# Binding the exposed strand of a fungal DRBM domain

An exposed β-strand poses two chemical problems: its backbone needs hydrogen-bond partners, and the mixed aromatic and polar side chains around it need compatible neighbours. Here the target is a DRBM domain-containing protein from Omphalotaceae, and the binder has 94 residues.

Target: MNPILPSPLISTISLSMDEFVHALNNLAQSRHLTVYYSDTHTGTQHAGVWLSIVYINGVEHGRGTGTSRKDAHAAAAKEALRVLELV

Starting binder: SPLDEPRVREYERDGLRMKVRLSPELLTVDIDKGGVIGQGVGYAPFSNLSEEDIEEILRLMREGFEELVKLPPEEIHRVMKEKMDRVEEIVRRN

Co-folded model of the target and the binder:
């Protein structure tokens, strides 16, 4: 396997939210950790904000905001990855 | 496997709607309270659970619904986190 070079098939995958969420899911699965996202949306459809809080084995590991749920998810997952890599 | 077909529960009262879907690796809880939209998404190996544990998880979600009926939408994160902590304990003991 050549992890340094991306394959041609990667071009069909969304690279924003999926990268961080997939990475967190893979790490959590390998360590037998439970992942829970709690998302809420407030405000109007055009001016609303999503808040996502991610918990790993019940412990908050990150929060994210965004204009979409996917962006809030990705931001929360990115923060959780930083926390898990420090340990 | 008791989860060959996903378990689905829907509740509605006093402007609160909740839909629970439990499948082998995913639990989703969709919430609408007075126009505030919430969603809980849990990833865990639920396929390993007994029927009794699955029923307990579903009862916990109903319990969260009953509590949220009486509370403002700002409590969605707290109430559902509390229930998910208990779900996690069920998963971990298996």
């Amino acid at each position: 396997m050549n992890p340094i070079l991306p394959s041609p098939l990667i071009s069909t995958i969304s690279l924003s939210m999926d990268e961080f969420v997939h990475a967190l899911n893979n790490l959590a699965q390998s360590r037998h950790l439970t992942v829970y996202y709690s998302d809420t949306h407030t405000g109007t459809q055009h001016a609303g904000v999503w808040l996502s809080i991610v918990y790993i084995n019940g412990v908050e590991h990150g929060r994210g905001t965004g204009t979409s749920r996917k962006d809030a998810h990705a931001a929360a997952a990115k923060e959780a990855l930083r926390v898990l890599e420090l340990v | 496997s008791p989860l060959d077909e996903p378990r689905v529960r829907e509740y509605e009262r006093d402007g609160l709607r909740m839909k629970v879907r439990l499948s082998p690796e995913l639990l989703t809880v969709d919430i609408d309270k007075g126009g505030v939209i919430g969603q809980g998404v849990g990833y865990a190996p639920f396929s390993n659970l007994s029927e009794e544990d699955i029923e307990e998880i579903l009862r916990l979600m109903r319990e969260g619904f009953e509590e949220l009926v009486k509370l403002p939408p700002e409590e969605i994160h707290r109430v559902m986190k509390e229930k998910m902590d208990r779900v996690e304990e069920i998963v971990r003991r298996n």

The binder's fourth strand pairs with the target's strand at V35 to H41, while its second helix lies over the adjoining sheet and loops. All structures and outcomes here come from computation, and none from an assay. Each variant is compared with the parent sequence, the best design so far. Edits always refer to the binder.

## G42→M

Q: Does the G42→M variant enhance binding to the target?

A: Yes, it greatly enhances predicted binding. On the pairing strand, glycine only grazes target V35 and Y36, whereas methionine rests against T34 and Y36, probably filling unused space with nonpolar surface. This variant becomes the parent sequence.

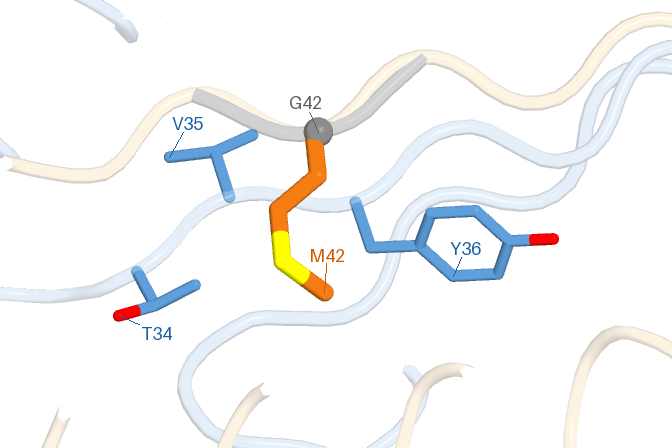
G42→M beside target T34, V35 and Y36, with the old side chain gray, the new one orange and target residues blue. The close-ups each come from a single predicted structure, whose polar contacts are dashed; the description keeps to bonds found in a majority of the models.

## M84→Y

Q: Could M84→Y cost the binder some of its grip?

A: Yes, the modelled grip loosens. Both side chains reach from the helix to target Y36, so the contacts offer no explanation. A rigid ring may fit less comfortably than flexible methionine. M84 stays.

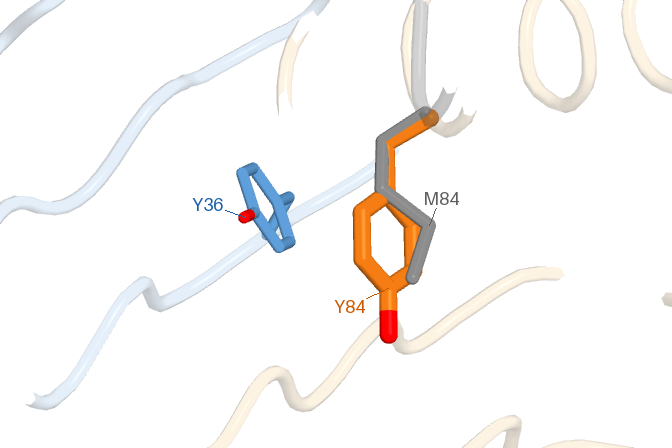
M84→Y beside target Y36.

## G40→F and V41→L

Q: How do G40→F and V41→L together change binding?

A: They sharply erode predicted binding. Glycine skims target Y36 and Y37, while phenylalanine leans on S38. Leucine keeps the backbone bond to target Y37 and reaches H73. Binder D85 gains a hydrogen bond to target Y36, but binder Y43 and K81 lose packing against V35 and Y36, respectively. Neither edit can be blamed separately here, and both are dropped.

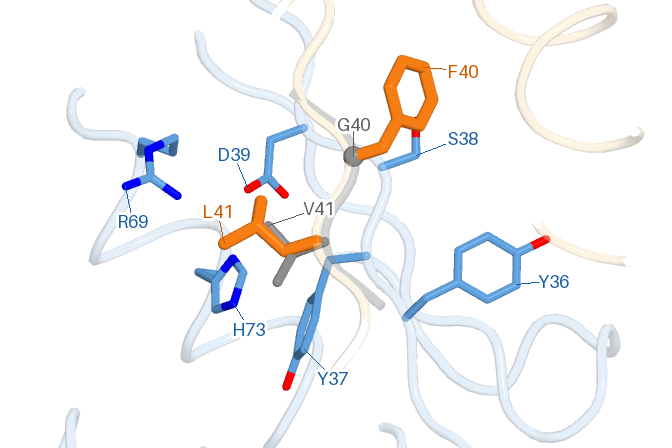
G40→F and V41→L with target Y36, Y37, S38 and H73.

## M42→F

Q: With M42→F, would the complex be more or less stable?

A: About equally stable, by prediction. Phenylalanine covers target T34 and Y36 as methionine does, suggesting that either large nonpolar group serves. Binder E88 trades its hydrogen bond to the target's G58 backbone for one to T34. M42 stays.

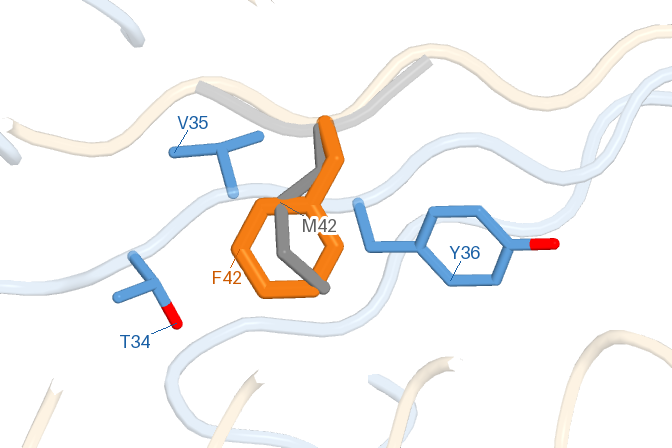
M42→F beside target T34, V35 and Y36.

## I37→G and E88→L

Q: True or false: would the variant with I37→G and E88→L outperform the parent sequence?

A: False, the two are predicted roughly to tie. Glycine gives up packing on target W50 but keeps the backbone bond to H41. On the helix, leucine still meets target T34 and N57 but cannot hydrogen-bond to G58. The lost contacts seem dispensable, unless the edits offset each other. Neither is kept.

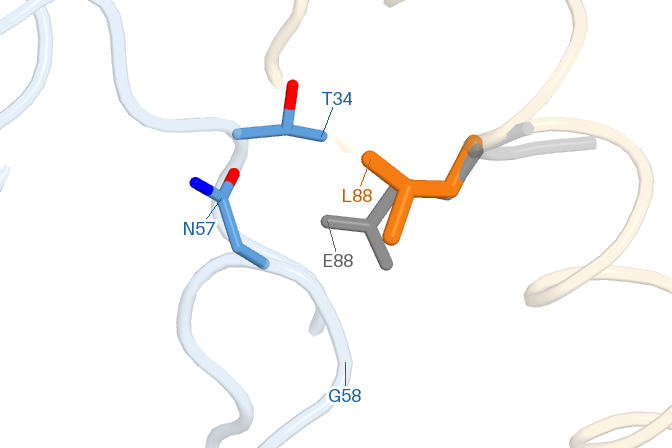
E88→L beside target T34, N57 and G58.

## K81→R

Q: Does the K81→R variant enhance binding?

A: No, it reduces computed binding. Lysine extends from the helix along target Y36 and Y55 and hydrogen-bonds to the G58 backbone. Arginine retains only the Y55 contact, so positive charge alone appears insufficient. K81 stays.

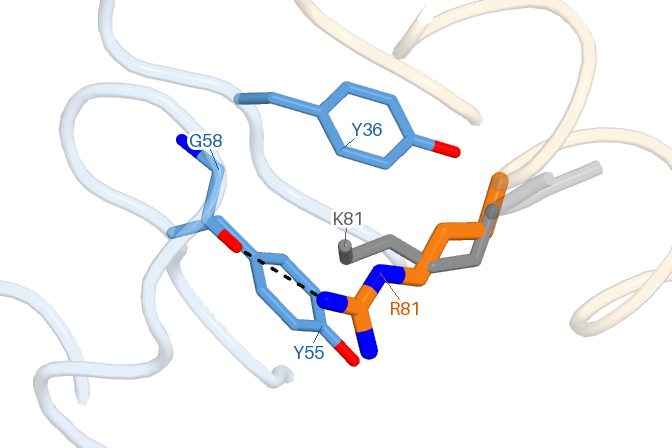
K81→R with target Y36, Y55 and G58.

## Y43→F

Q: Could Y43→F loosen the binder's grip?

A: No, the predicted grip stays much as before. Phenylalanine preserves the backbone bond to target V35 and the packing on V35 and Y37, and also touches N25. The hydroxyl seems to contribute little. Y43 stays.

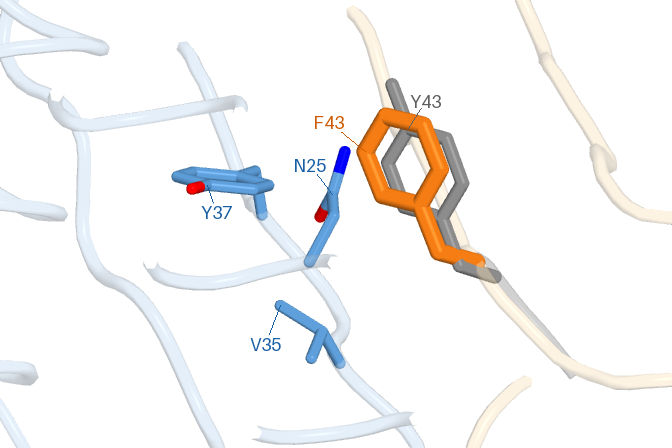
Y43→F with target N25, V35 and Y37.

## Q39→E

Q: What does Q39→E do to binding?

A: It leaves modelled binding essentially as is. Glutamine's hydrogen bond to target R69 becomes a salt bridge, while packing on R69 and the backbone bond to D39 persist. The cost of desolvating a charge may cancel the attraction. The parent sequence is unchanged.

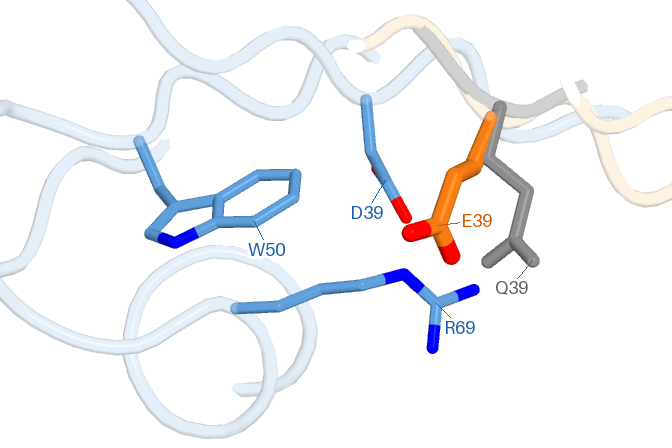
Q39→E with target D39, W50 and R69.

## K81→V

Q: Would K81→V make the complex more or less stable?

A: Much less stable, in the prediction. No reliable bound arrangement emerges, so valine's contacts are uncertain. It is probably too short to replace lysine against target Y36 and Y55, and its side chain cannot hydrogen-bond to G58. K81 stays.

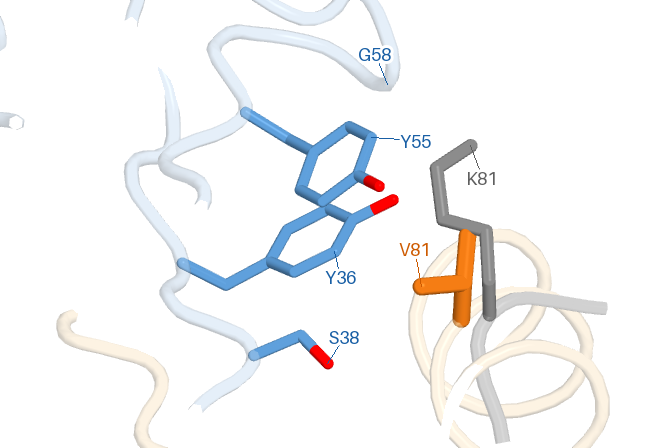
K81→V with target Y36, S38, Y55 and G58.

## G40→F

Q: True or false: would G40→F alone outperform the parent sequence?

A: False, it is predicted to underperform badly. The ring again meets target S38 and binder D85 bonds to Y36, while binder Y43 and K81 lose their packing on V35 and Y36. The damage thus needs no V41→L. In this parent sequence, the ring may push the partners out of alignment. G40 stays.

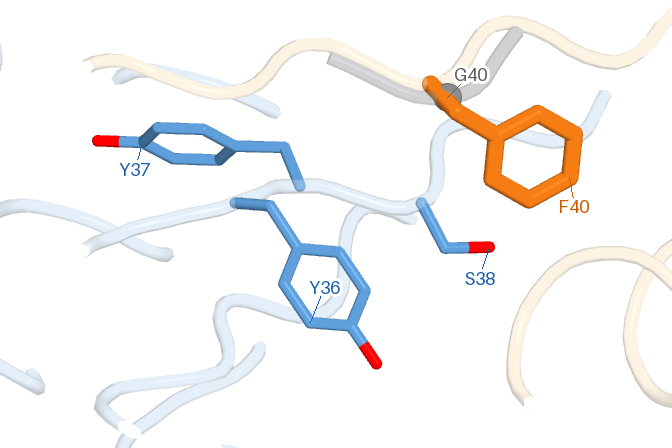
G40→F beside target Y36, Y37 and S38.

## K81→S

Q: Does the K81→S variant enhance binding?

A: No, it greatly reduces predicted binding. Serine hardly reaches target Y36 and Y55, and the G58 bond disappears. Binder H77 also loses its hydrogen bond and packing with Y55. Taken with arginine and valine, this suggests that lysine's length and tip both matter. K81 stays.

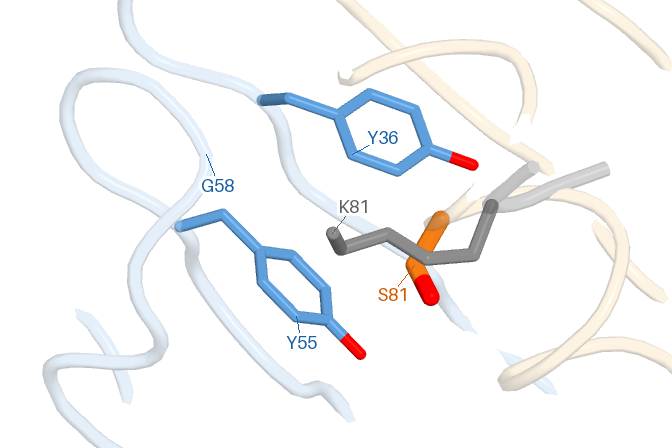
K81→S with target Y36, Y55 and G58.

## M84→D

Q: Could M84→D cost the binder some grip?

A: Yes, the computed grip loosens drastically. Aspartate still touches target Y36 and even adds a hydrogen bond to it, but burying a charge is probably costly. Since tyrosine also falls short, this spot seems to prefer a flexible nonpolar chain. M84 stays.

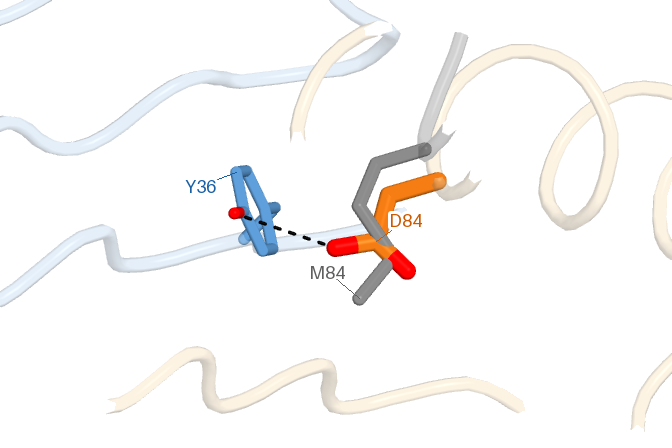
M84→D beside target Y36.

## G40→M

Q: How does G40→M change binding?

A: It severely erodes predicted binding. Methionine lies against target Y36 and S38, binder V41 gains packing on Y37, and binder D85 bonds to Y36. Yet binder Y43 and K81 lose the same contacts as with phenylalanine, pointing to bulk as the difficulty in this parent sequence. G40 stays.

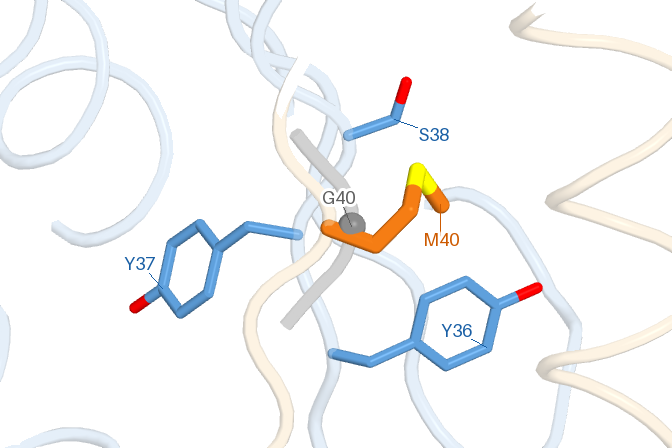
G40→M beside target Y36, Y37 and S38.

## G38→R and M42→I

Q: With G38→R and M42→I, would the complex be more or less stable?

A: Far less stable, as modelled. On the pairing strand, G38 only brushes target D39 and T40, while arginine packs and hydrogen-bonds with T40. Isoleucine keeps target Y36 but loses T34. Crowding at 38 or shorter reach at 42 could be responsible, and both edits are dropped.

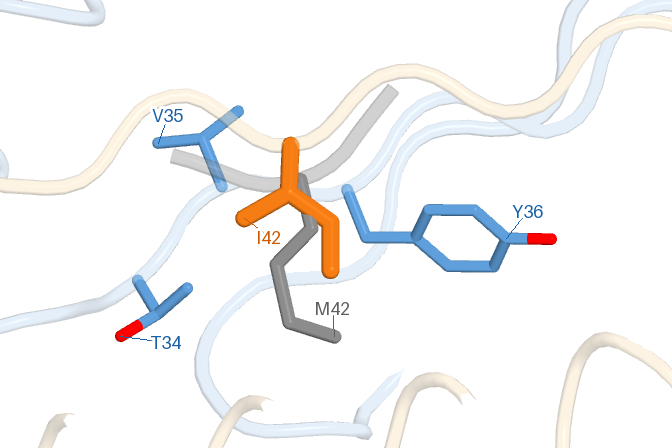
M42→I beside target T34, V35 and Y36.

## V41→S

Q: True or false: would the V41→S variant outperform the parent sequence?

A: True, it is predicted to outperform it. Both residues make the same backbone bond to target Y37, so the contacts do not account for the gain. A smaller, polar side chain may let the strands settle together more easily. S41 joins M42 in the parent sequence.

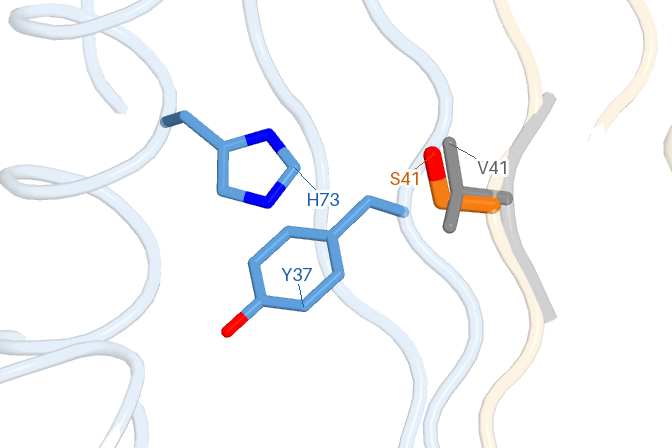
V41→S with target Y37 and H73.

## S41→T and Y43→A

Q: Does the variant with S41→T and Y43→A enhance binding?

A: No, it reduces expected binding. Both backbone bonds survive, but alanine loses the ring's packing on target N25, V35 and Y37. Binder H77 shifts from target Y55 toward S38, D39 and T40, and binder A44 leaves T34. Losing the ring is a plausible cause, though threonine's branching may contribute. Neither edit is kept.

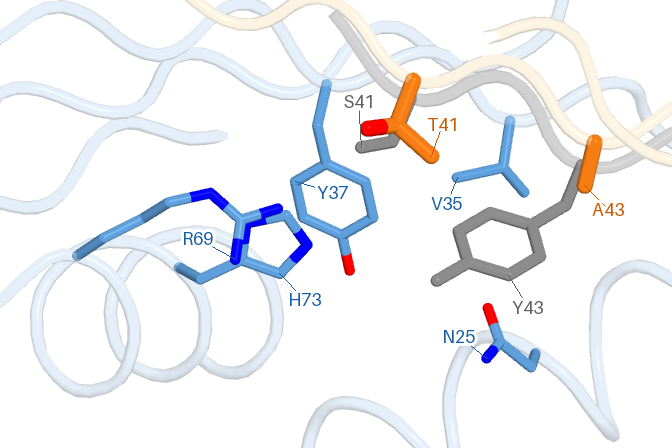
S41→T and Y43→A with target N25, V35, Y37 and H73.

## Q39→E and G40→F

Q: Could Q39→E and G40→F together cost the binder some grip?

A: No, the predicted grip tightens. Glutamate keeps the backbone bond to target D39, forms a salt bridge with R69 and adds packing on W50. Where glycine makes only glancing contact, phenylalanine spreads over target Y36, S38 and T40. Binder A44 loses target T34, but Y43 and K81 hold their packing this time.

With V41 present, Q39→E alone is neutral and G40→F very harmful. S41, E39 or both may let the ring fit, but no variant separates these possibilities. Both edits are kept.

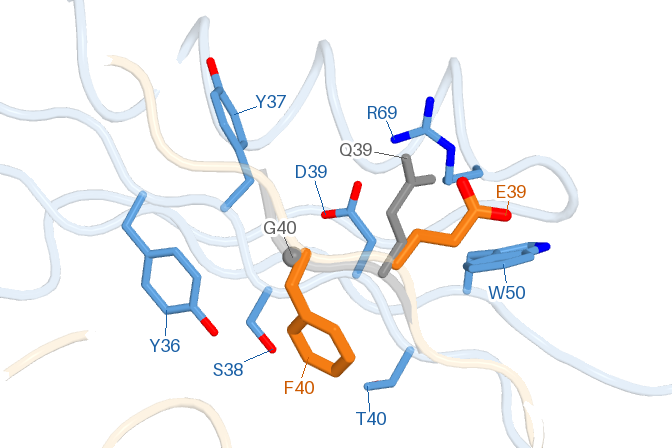
Q39→E and G40→F with target Y36, S38, T40, W50 and R69.

## The resulting design

The best design carries Q39→E, G40→F, V41→S and G42→M. It is predicted to bind far better than the starting binder, with a confidently modelled interface.

Final binder: SPLDEPRVREYERDGLRMKVRLSPELLTVDIDKGGVIGEFSMYAPFSNLSEEDIEEILRLMREGFEELVKLPPEEIHRVMKEKMDRVEEIVRRN

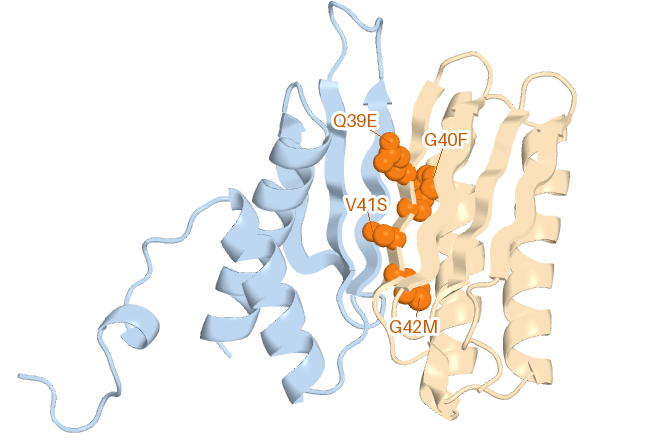
The whole final complex, with the target pale blue, the binder pale orange and side chains that differ from the start as orange spheres.

## What this target wants from a binder

The predictions favor a strand whose positions 37, 39, 41 and 43 pair with the backbone of target H41, D39, Y37 and V35. Along it, they favor methionine or phenylalanine at 42 against target T34 and Y36, serine over valine at 41, and probably an aromatic ring at 43. Either glutamine or glutamate at 39 can engage target R69. Phenylalanine at 40 is favored only in the company of E39 and S41.

On the helix, they favor lysine at 81, spanning target Y36, Y55 and G58, and methionine at 84 against Y36. Binder H77 and E88 add hydrogen bonds, though their individual value is not isolated.

They argue against arginine or short side chains at 81, aspartate or tyrosine at 84, G38→R combined with M42→I, and bulk at 40 while Q39 and V41 remain.